Target: Plasmid stabilization system, a bacterial protein (the sequence may be one domain of it): MPAVVRPTSAACADLLAAHDWYEHQSPGLGKDFVRMADAAFAGITRQPLLFPPVHRGLRRVLLRRFPYAVYYRVDDDAIRVIAVLHTAMDLGRLGER

Starting antibody Fv, with HC the heavy and LC the light variable domain, each numbered sequentially: VH: QVQLVQSGGGVVQPGRSLKLSCLASGYSESVPFMNWVKQRPGRGLEWIGRINPEVNQTHYNQDFKDRFTISRDKSKNTLYLQMNSLRPEDTAVYYCARSQLFLFDDWGQGTLVTVSS VL: DIQMTQSPSTLSASVGDRVTITCKASENIDIFFSWYQQKPGKAPKLLIYGARIKDTGVPSRFSGSGSGTDFTLTISSLQPDDFATYYCGQNYSTPFTFGQGTKVEVK

The two are predicted to dock like this:
Amino acid sequence: MPAVVRPTSAACADLLAAHDWYEHQSPGLGKDFVRMADAAFAGITRQPLLFPPVHRGLRRVLLRRFPYAVYYRVDDDAIRVIAVLHTAMDLGRLGER
Amino acid sequence: QVQLVQSGGGVVQPGRSLKLSCLASGYSESVPFMNWVKQRPGRGLEWIGRINPEVNQTHYNQDFKDRFTISRDKSKNTLYLQMNSLRPEDTAVYYCARSQLFLFDDWGQGTLVTVSS
Amino acid sequence: DIQMTQSPSTLSASVGDRVTITCKASENIDIFFSWYQQKPGKAPKLLIYGARIKDTGVPSRFSGSGSGTDFTLTISSLQPDDFATYYCGQNYSTPFTFGQGTKVEVK
């Protein structure tokens, strides 16, 4: 069976922060962001190993419509989403996770 | 505007089958996870299962897996619940609902199914 | 399976009252938690998702809080439109599960 996607507490905070920012820009835009993140999570579940790791075992998937990326690791029993960050952000922030 | 319009349902005898429909409209992007939820009279909500329409993958509550089947017709944008070997405890209102990471945000109006002799 | 337990099951209140409903998950579900409102003969309506985010059009008197296992819905000043049954739900792990409901009725 495909592994279950489990966001970390830090990744959940990333999702909420982005949601809040987009919702502030326009009502409903935060829900659209969450919908695109959900689609990315579903895609990761289908093909978790599609692309090789980009940094220290991390893999990356871009969201549609939004300049954000989902960063994840594939473990034996789970897919851990460790961050959902704006694509312009420094990858050094991932080391703190 | 997102809308989920349900049809099917009615009164059936125990042991019979019934197929419920849920027509989805107003989605401008990838079709989200679609779910069926049961509510017995005076009772709470019970999740039956869901379908990921992009890959036609289903997940079921084990309490329903042996008798209930979720499917869809992509050309009609319609979700189905096939209910077999119906029992009196299946008497309930059945909802279709869209889900995503944190929520069930769109619900159909509900379809009453009554199973009695 | 993750059990969701609401308190109280029934609550009698008057317009203007502060209403608090709690929901406890049997295991850590982080913020994959929502509140729903249901009126007789109607489908459930999403109120709050991500434990604390109000859905579009939800009045400011509604608020949600909590994470992990303990969650709270608060109505700061109850209005006539708020007499309904409220359900919590989790979207963390299948099977998705809901609390048994809290009926808020006129005192």

Everything below, structures and outcomes alike, was computed; none of it was measured in an assay.

## Mutant 1: HC Asp105Asn + LC Tyr49Arg

If I had to sum up HC Asp105Asn plus LC Tyr49Arg in a word, it'd be worse: predicted binding fell far below the parent sequence, which stayed as it was. HC Asp105, in CDR-H3, had formed salt bridges with target Lys31 and Arg35. LC Tyr49, a framework residue, had hydrogen-bonded to target His19 and packed against it. Neither replacement was placed reliably in the model. The pair removed a negative charge and added a positive one beside a basic surface, which probably hurt, though the two effects can't be separated.

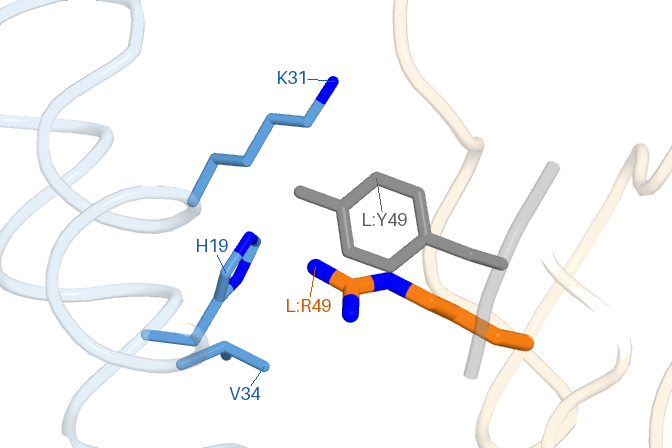
LC Tyr49Arg, with the old side chain in gray, the new one in orange and target His19, Lys31 and Val34 in blue. Dashes in these pictures mark polar contacts in a single prediction; the discussion ignores those that don't recur across predictions.

## Mutant 2: HC Leu103Phe

In our computational screen, HC Leu103Phe was predicted to leave binding about unchanged, so the parent sequence was kept. HC Leu103 sits in CDR-H3 and had only grazed target Lys31; Phe103 packed against that lysine properly. Elsewhere, HC Glu29 lost its packing on target Met36, and HC Gln100 lost both its hydrogen bond to the backbone of target Arg35 and its packing on Asp38. The larger aromatic ring probably gained surface at one spot while contacts slipped at others.

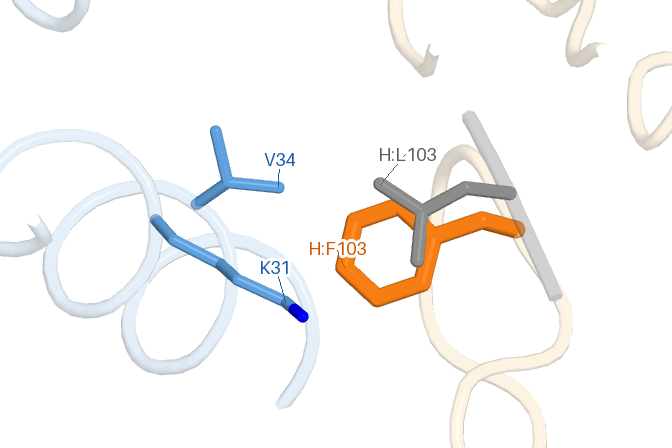
HC Leu103Phe, old side chain gray and new one orange, beside target Lys31 and Val34.

## Mutant 3: LC Arg52Lys

Checked LC Arg52Lys in silico; it looks like a wash, with predicted binding about level with the parent sequence, which was not replaced. LC Arg52, in CDR-L2, had made a salt bridge with target Asp20. Lys52 kept the positive charge but held no steady contact with the target, and HC Glu29 again lost its packing on target Met36. The contacts alone would have suggested a loss, so they don't explain the result. Perhaps that salt bridge contributed little to begin with.

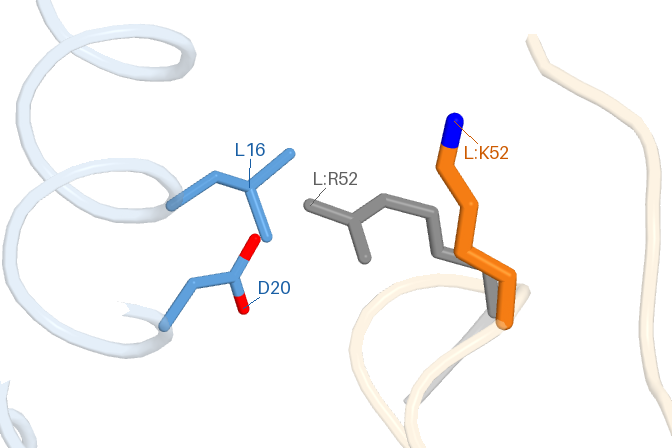
LC Arg52Lys, shown with target Leu16 and Asp20.

## Mutant 4: LC Ile53Asp

If I had to sum up LC Ile53Asp in a word, it'd be worse, by the model's prediction, and the parent sequence stayed in place. LC Ile53, in CDR-L2, had packed on target Leu16 and His19. Asp53 had no dependable position in the model, so neither contact could be counted on. The likely reason is polarity: a charged side chain is a poor substitute for a greasy one against a leucine.

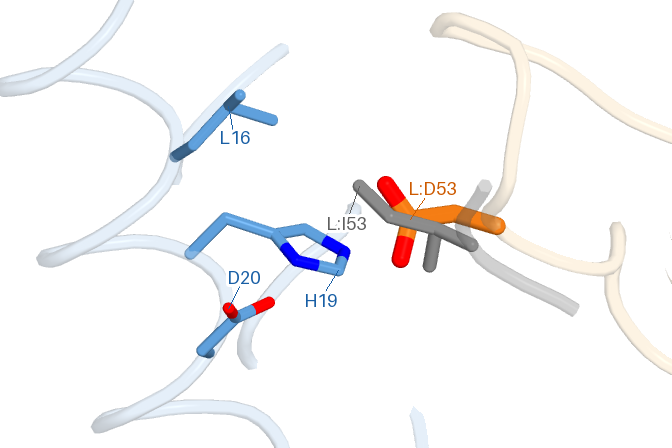
LC Ile53Asp, shown with target Leu16, His19 and Asp20.

## Mutant 5: LC Tyr92Trp

In our computational screen, LC Tyr92Trp was predicted to strengthen binding, and it became the new parent sequence. LC Tyr92, in CDR-L3, had packed on target Arg6. Trp92 kept that packing, and its backbone also formed a hydrogen bond to the same arginine. Trp offers a larger aromatic surface than Tyr, which probably suited the long arginine side chain. The hydrogen bond came from the backbone, so it reflects how the loop settled rather than the chemistry of the indole.

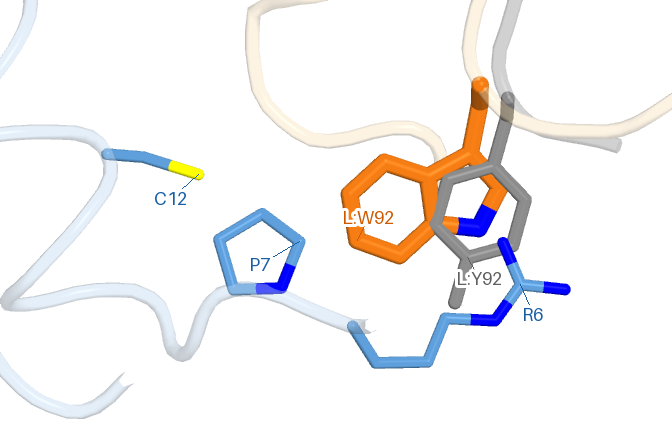
LC Tyr92Trp, shown with target Arg6, Pro7 and Cys12.

## Mutant 6: LC Ile31Gly

Checked LC Ile31Gly in silico; it looks like a binder downgrade, and a large one, so the parent sequence was retained. LC Ile31, in CDR-L1, had packed on target Cys12 and Leu16. Gly31 has no side chain to put there, and the model could not settle its position. Losing the hydrophobic side chain probably left this part of the helical surface poorly covered.

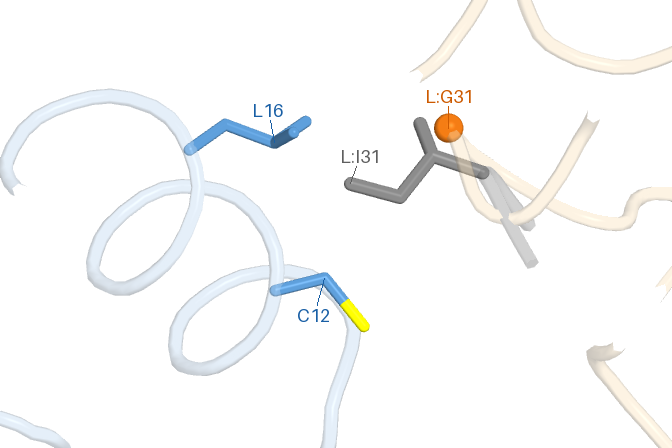
LC Ile31Gly, shown with target Cys12 and Leu16.

## Mutant 7: HC Asn52Leu + LC Asp30Val

If I had to sum up HC Asn52Leu plus LC Asp30Val in a word, it'd be worse, with predicted binding far below the parent sequence, which was kept. HC Asn52, in CDR-H2, had only brushed target Ala42 and Arg46. LC Asp30, in CDR-L1, had hydrogen-bonded to target Ser9 and packed on Cys12. The model was unsure where either new side chain went. Both mutations swapped a polar side chain for a greasy one, and Val30 could no longer hydrogen-bond to Ser9 through its side chain. How the damage divides between them is unknown.

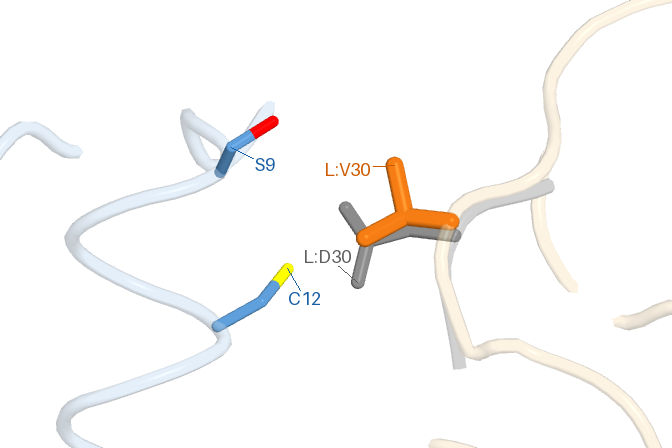
LC Asp30Val, shown with target Ser9 and Cys12.

## Mutant 8: HC Glu29Gln + HC Leu101Tyr

In our computational screen, HC Glu29Gln with HC Leu101Tyr was predicted to leave binding about unchanged, and the parent sequence stood. HC Glu29, in CDR-H1, had sat loosely near target Met36 and Arg65; Gln29 made no lasting contact. HC Leu101, in CDR-H3, had packed on target Leu15, Asp38 and Phe41. Tyr101 packed on Val5, Phe41 and Ala42 instead, with a hydrogen bond to Thr45 and a backbone one to Asp38. Tyr's new polar contact may have offset the lost leucine packing, but a small gain and a small loss could also be hiding in the pair.

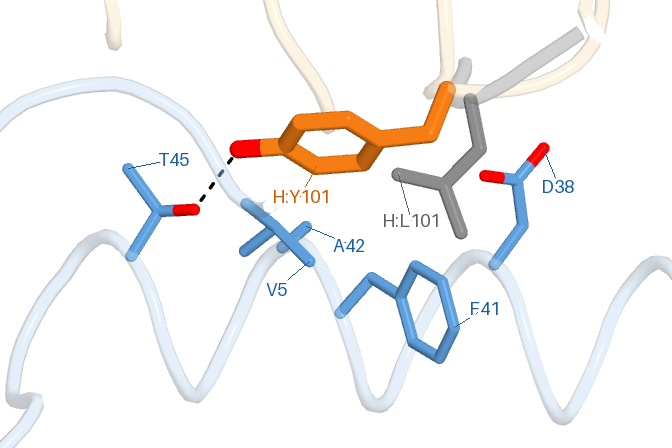
HC Leu101Tyr, with the old binder laid onto the new pose, shown with target Val5, Asp38, Phe41, Ala42 and Thr45.

## Mutant 9: HC Leu103Phe + LC Thr94Leu

Checked HC Leu103Phe with LC Thr94Leu in silico; it looks like a binder upgrade, and the pair was carried into the parent sequence. Phe103 in CDR-H3 again packed on target Lys31, where Leu103 had barely reached. LC Thr94, in CDR-L3, had made no steady contact, while Leu94 packed on target Val4. HC Arg50 also gained a hydrogen bond to the backbone of target Ala3, though LC Ile53 stopped packing on Leu16. Leu103Phe alone had been about neutral on an earlier parent, so the new hydrophobic contact at Val4 may have mattered, but Thr94Leu was never tested alone.

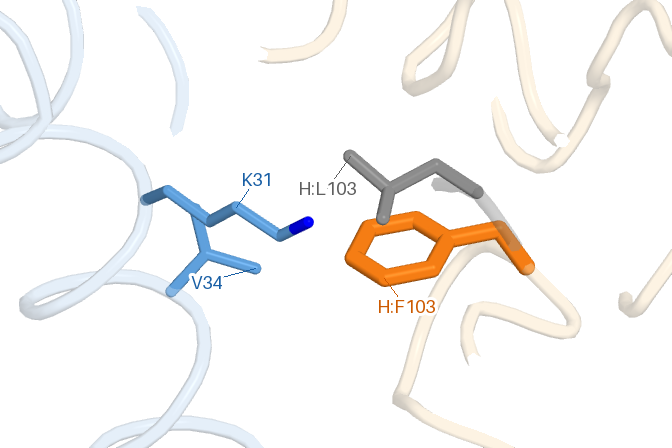
HC Leu103Phe, shown with target Lys31 and Val34.

## Mutant 10: HC Gln100Ile

If I had to sum up HC Gln100Ile in a word, it'd be better, as predicted, and it joined the parent sequence. HC Gln100, in CDR-H3, had packed on target Arg35 and Asp38. Ile100 kept both contacts and added target Val34, which HC Leu101 now packed on too. The cost was a salt bridge between HC Glu29 and target Arg64. A greasy side chain probably suits Val34 better than a polar amide does.

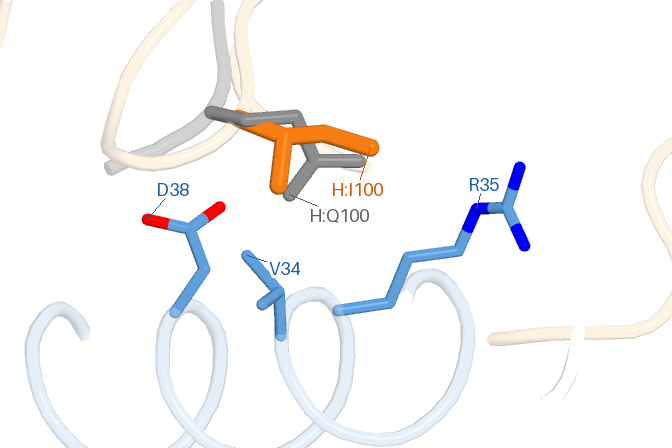
HC Gln100Ile, shown with target Val34, Arg35 and Asp38.

## Mutant 11: HC Val31Asp + LC Phe96Tyr

In our computational screen, HC Val31Asp with LC Phe96Tyr was predicted to strengthen binding, and both mutations entered the parent sequence. HC Val31, in CDR-H1, had made no steady contact; Asp31 formed a salt bridge with target Arg35. LC residue 96, in CDR-L3, held no steady contact as either Phe or Tyr. The new opposite charge facing an arginine is the likelier source of the gain, though the two mutations were not tested apart.

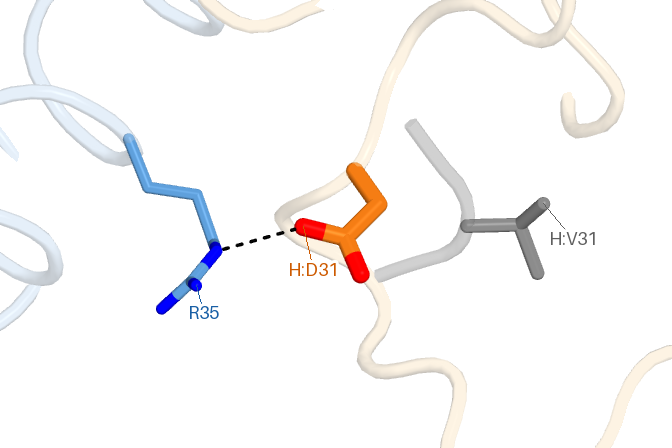
HC Val31Asp, with the old binder laid onto the new pose, shown with target Arg35.

## Mutant 12: LC Phe32Ala

Checked LC Phe32Ala in silico; it looks like a binder downgrade, and a large one, so the parent sequence stayed. LC Phe32, in CDR-L1, had packed on target Pro7. Ala32 made no steady contact. LC Trp92 moved onto target Cys12 but gave up its backbone hydrogen bond to Arg6. Alanine was probably too small to fill the space the phenyl ring had occupied.

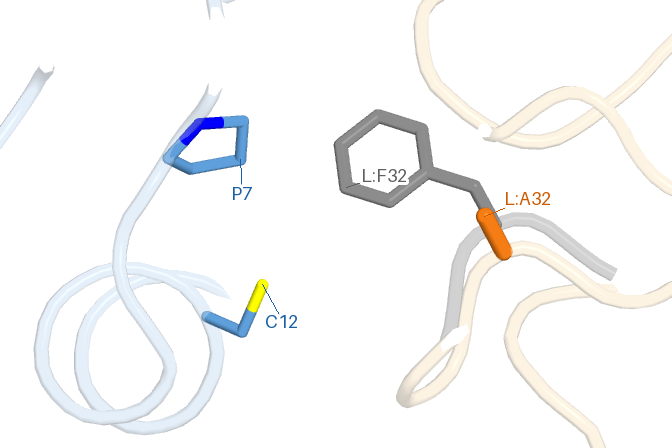
LC Phe32Ala, shown with target Pro7 and Cys12.

## Mutant 13: LC Phe32Trp

If I had to sum up LC Phe32Trp in a word, it'd be worse: predicted binding dropped far below the parent sequence, which was kept. Trp32 actually touched more of the target than Phe32 had, packing on Cys12 and Phe41 as well as Pro7. Meanwhile, HC Leu101 and HC Phe102 both lost their packing on target Leu15. The bulkier side chain probably crowded the site, at the expense of the CDR-H3 contacts.

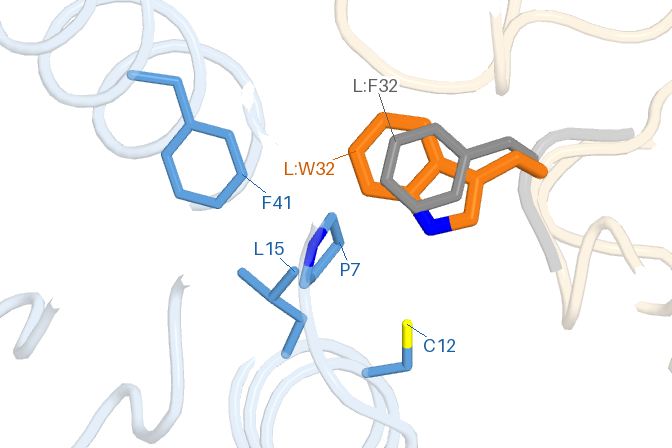
LC Phe32Trp, shown with target Pro7, Cys12, Leu15 and Phe41.

## Mutant 14: LC Ile31Phe + LC Leu94Lys

In our computational screen, LC Ile31Phe with LC Leu94Lys was predicted to weaken binding by a wide margin, and the parent sequence was unchanged. Phe31 packed on target Cys12 and Leu16, just as Ile31 had. Lys94 lost the packing that Leu94 had made on target Val4. On the heavy chain, Arg50 and His59 lost their contacts with target Ala3, and Leu101 lost its backbone hydrogen bond to Asp38. A charged lysine suits a valine poorly, but the bulkier Phe31 may have contributed too.

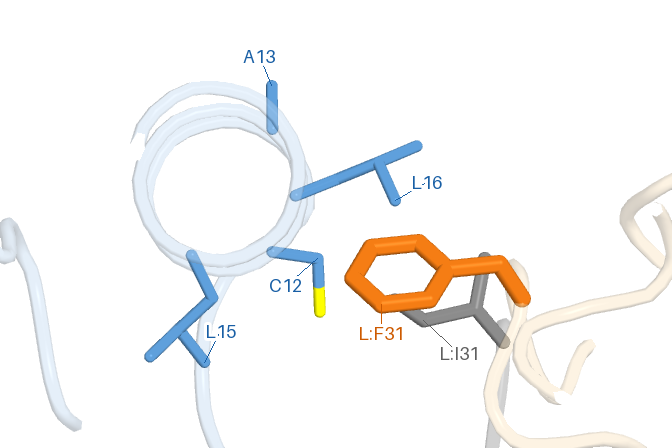
LC Ile31Phe, shown with target Cys12, Ala13, Leu15 and Leu16.

## Mutant 15: HC Ile100Val + LC Ser93Tyr

Checked HC Ile100Val with LC Ser93Tyr in silico; it looks like a binder downgrade, again a large one, and the parent sequence held. Val100 still packed on target Val34 and Arg35, and touched Asp38 as well. LC Ser93, in CDR-L3, had hydrogen-bonded to target Arg6; Tyr93 packed on it instead. LC Trp92 lost its packing on Arg6, and HC Arg50 and His59 lost their contacts with Ala3. The bulk of Tyr93 probably disturbed its neighbors, though a share for Ile100Val can't be excluded.

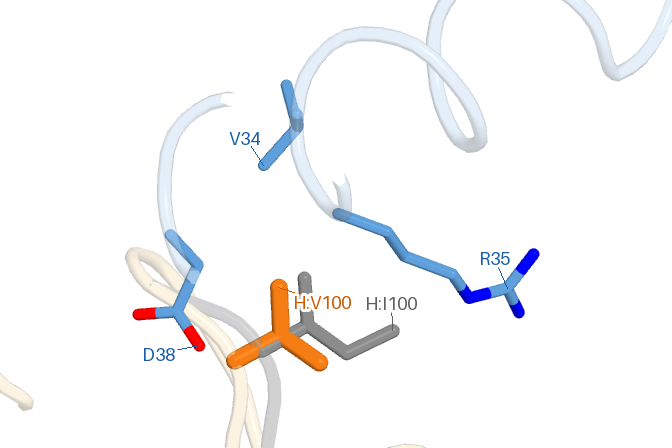
HC Ile100Val, shown with target Val34, Arg35 and Asp38.

## Mutant 16: HC Asn52Asp + LC Ile31Val

If I had to sum up HC Asn52Asp plus LC Ile31Val in a word, it'd be better, by prediction, and the pair was taken into the parent sequence. HC Asn52 had barely met target Arg46, whereas Asp52 formed a salt bridge with it. LC Val31 kept the packing on target Leu16 but lost Cys12. HC Glu54 now packed on Arg46, HC Phe102 on Leu16, and the backbone of HC Glu29 hydrogen-bonded to Arg64. The added negative charge probably helped, but the pair was not split.

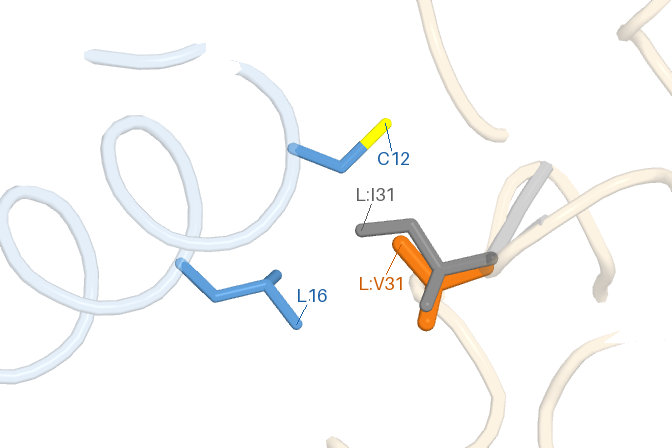
LC Ile31Val, shown with target Cys12 and Leu16.

## Final design

Mutant 16 was the overall best, predicted to bind far better than the starting design, with a confidently modelled interface: VH: QVQLVQSGGGVVQPGRSLKLSCLASGYSESDPFMNWVKQRPGRGLEWIGRIDPEVNQTHYNQDFKDRFTISRDKSKNTLYLQMNSLRPEDTAVYYCARSILFFFDDWGQGTLVTVSS VL: DIQMTQSPSTLSASVGDRVTITCKASENIDVFFSWYQQKPGKAPKLLIYGARIKDTGVPSRFSGSGSGTDFTLTISSLQPDDFATYYCGQNWSLPYTFGQGTKVEVK

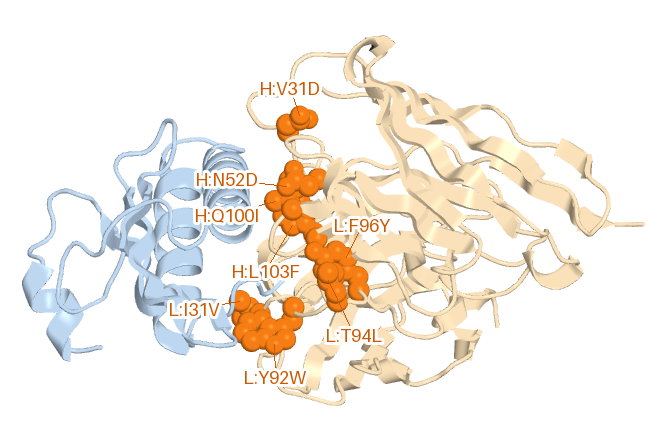
The whole final complex, with the target in pale blue, the binder in pale orange and the side chains that differ from the start as orange spheres.

## What this target wants from a binder

The predictions favored acidic side chains against the target's basic patch. HC Asp52 faced Arg46 and HC Asp105 faced Arg35 in the final model. Asp52 arrived in a favorable pair, and losing Asp105 was part of a very poor one. HC Asp31 also came in with a gain, but its salt bridge was absent from the final model. HC Glu29 looked less critical, since Gln there was tolerated alongside Leu101Tyr.

The greasy surface around Cys12, Leu15, Leu16 and Val34 wanted hydrophobic side chains of the right size. At HC 100, Ile beat Gln; Val remains unresolved. LC 32 favored Phe, with Ala too small and Trp apparently too large. LC 31 needed a side chain: Gly was very poor, Ile worked, and Val was accepted in a winning pair, while Phe appeared only in a losing one. LC 53 favored Ile over Asp.

Near Arg6 and Val4, the predictions favored Trp at LC 92 and, less certainly, small Ser at LC 93 and greasy Leu at LC 94. LC Arg52 could become Lys at no predicted cost. The things to avoid are charge against the greasy surface, lost acids or added positive charge beside the basic patch, and extra bulk where the light chain already fits closely.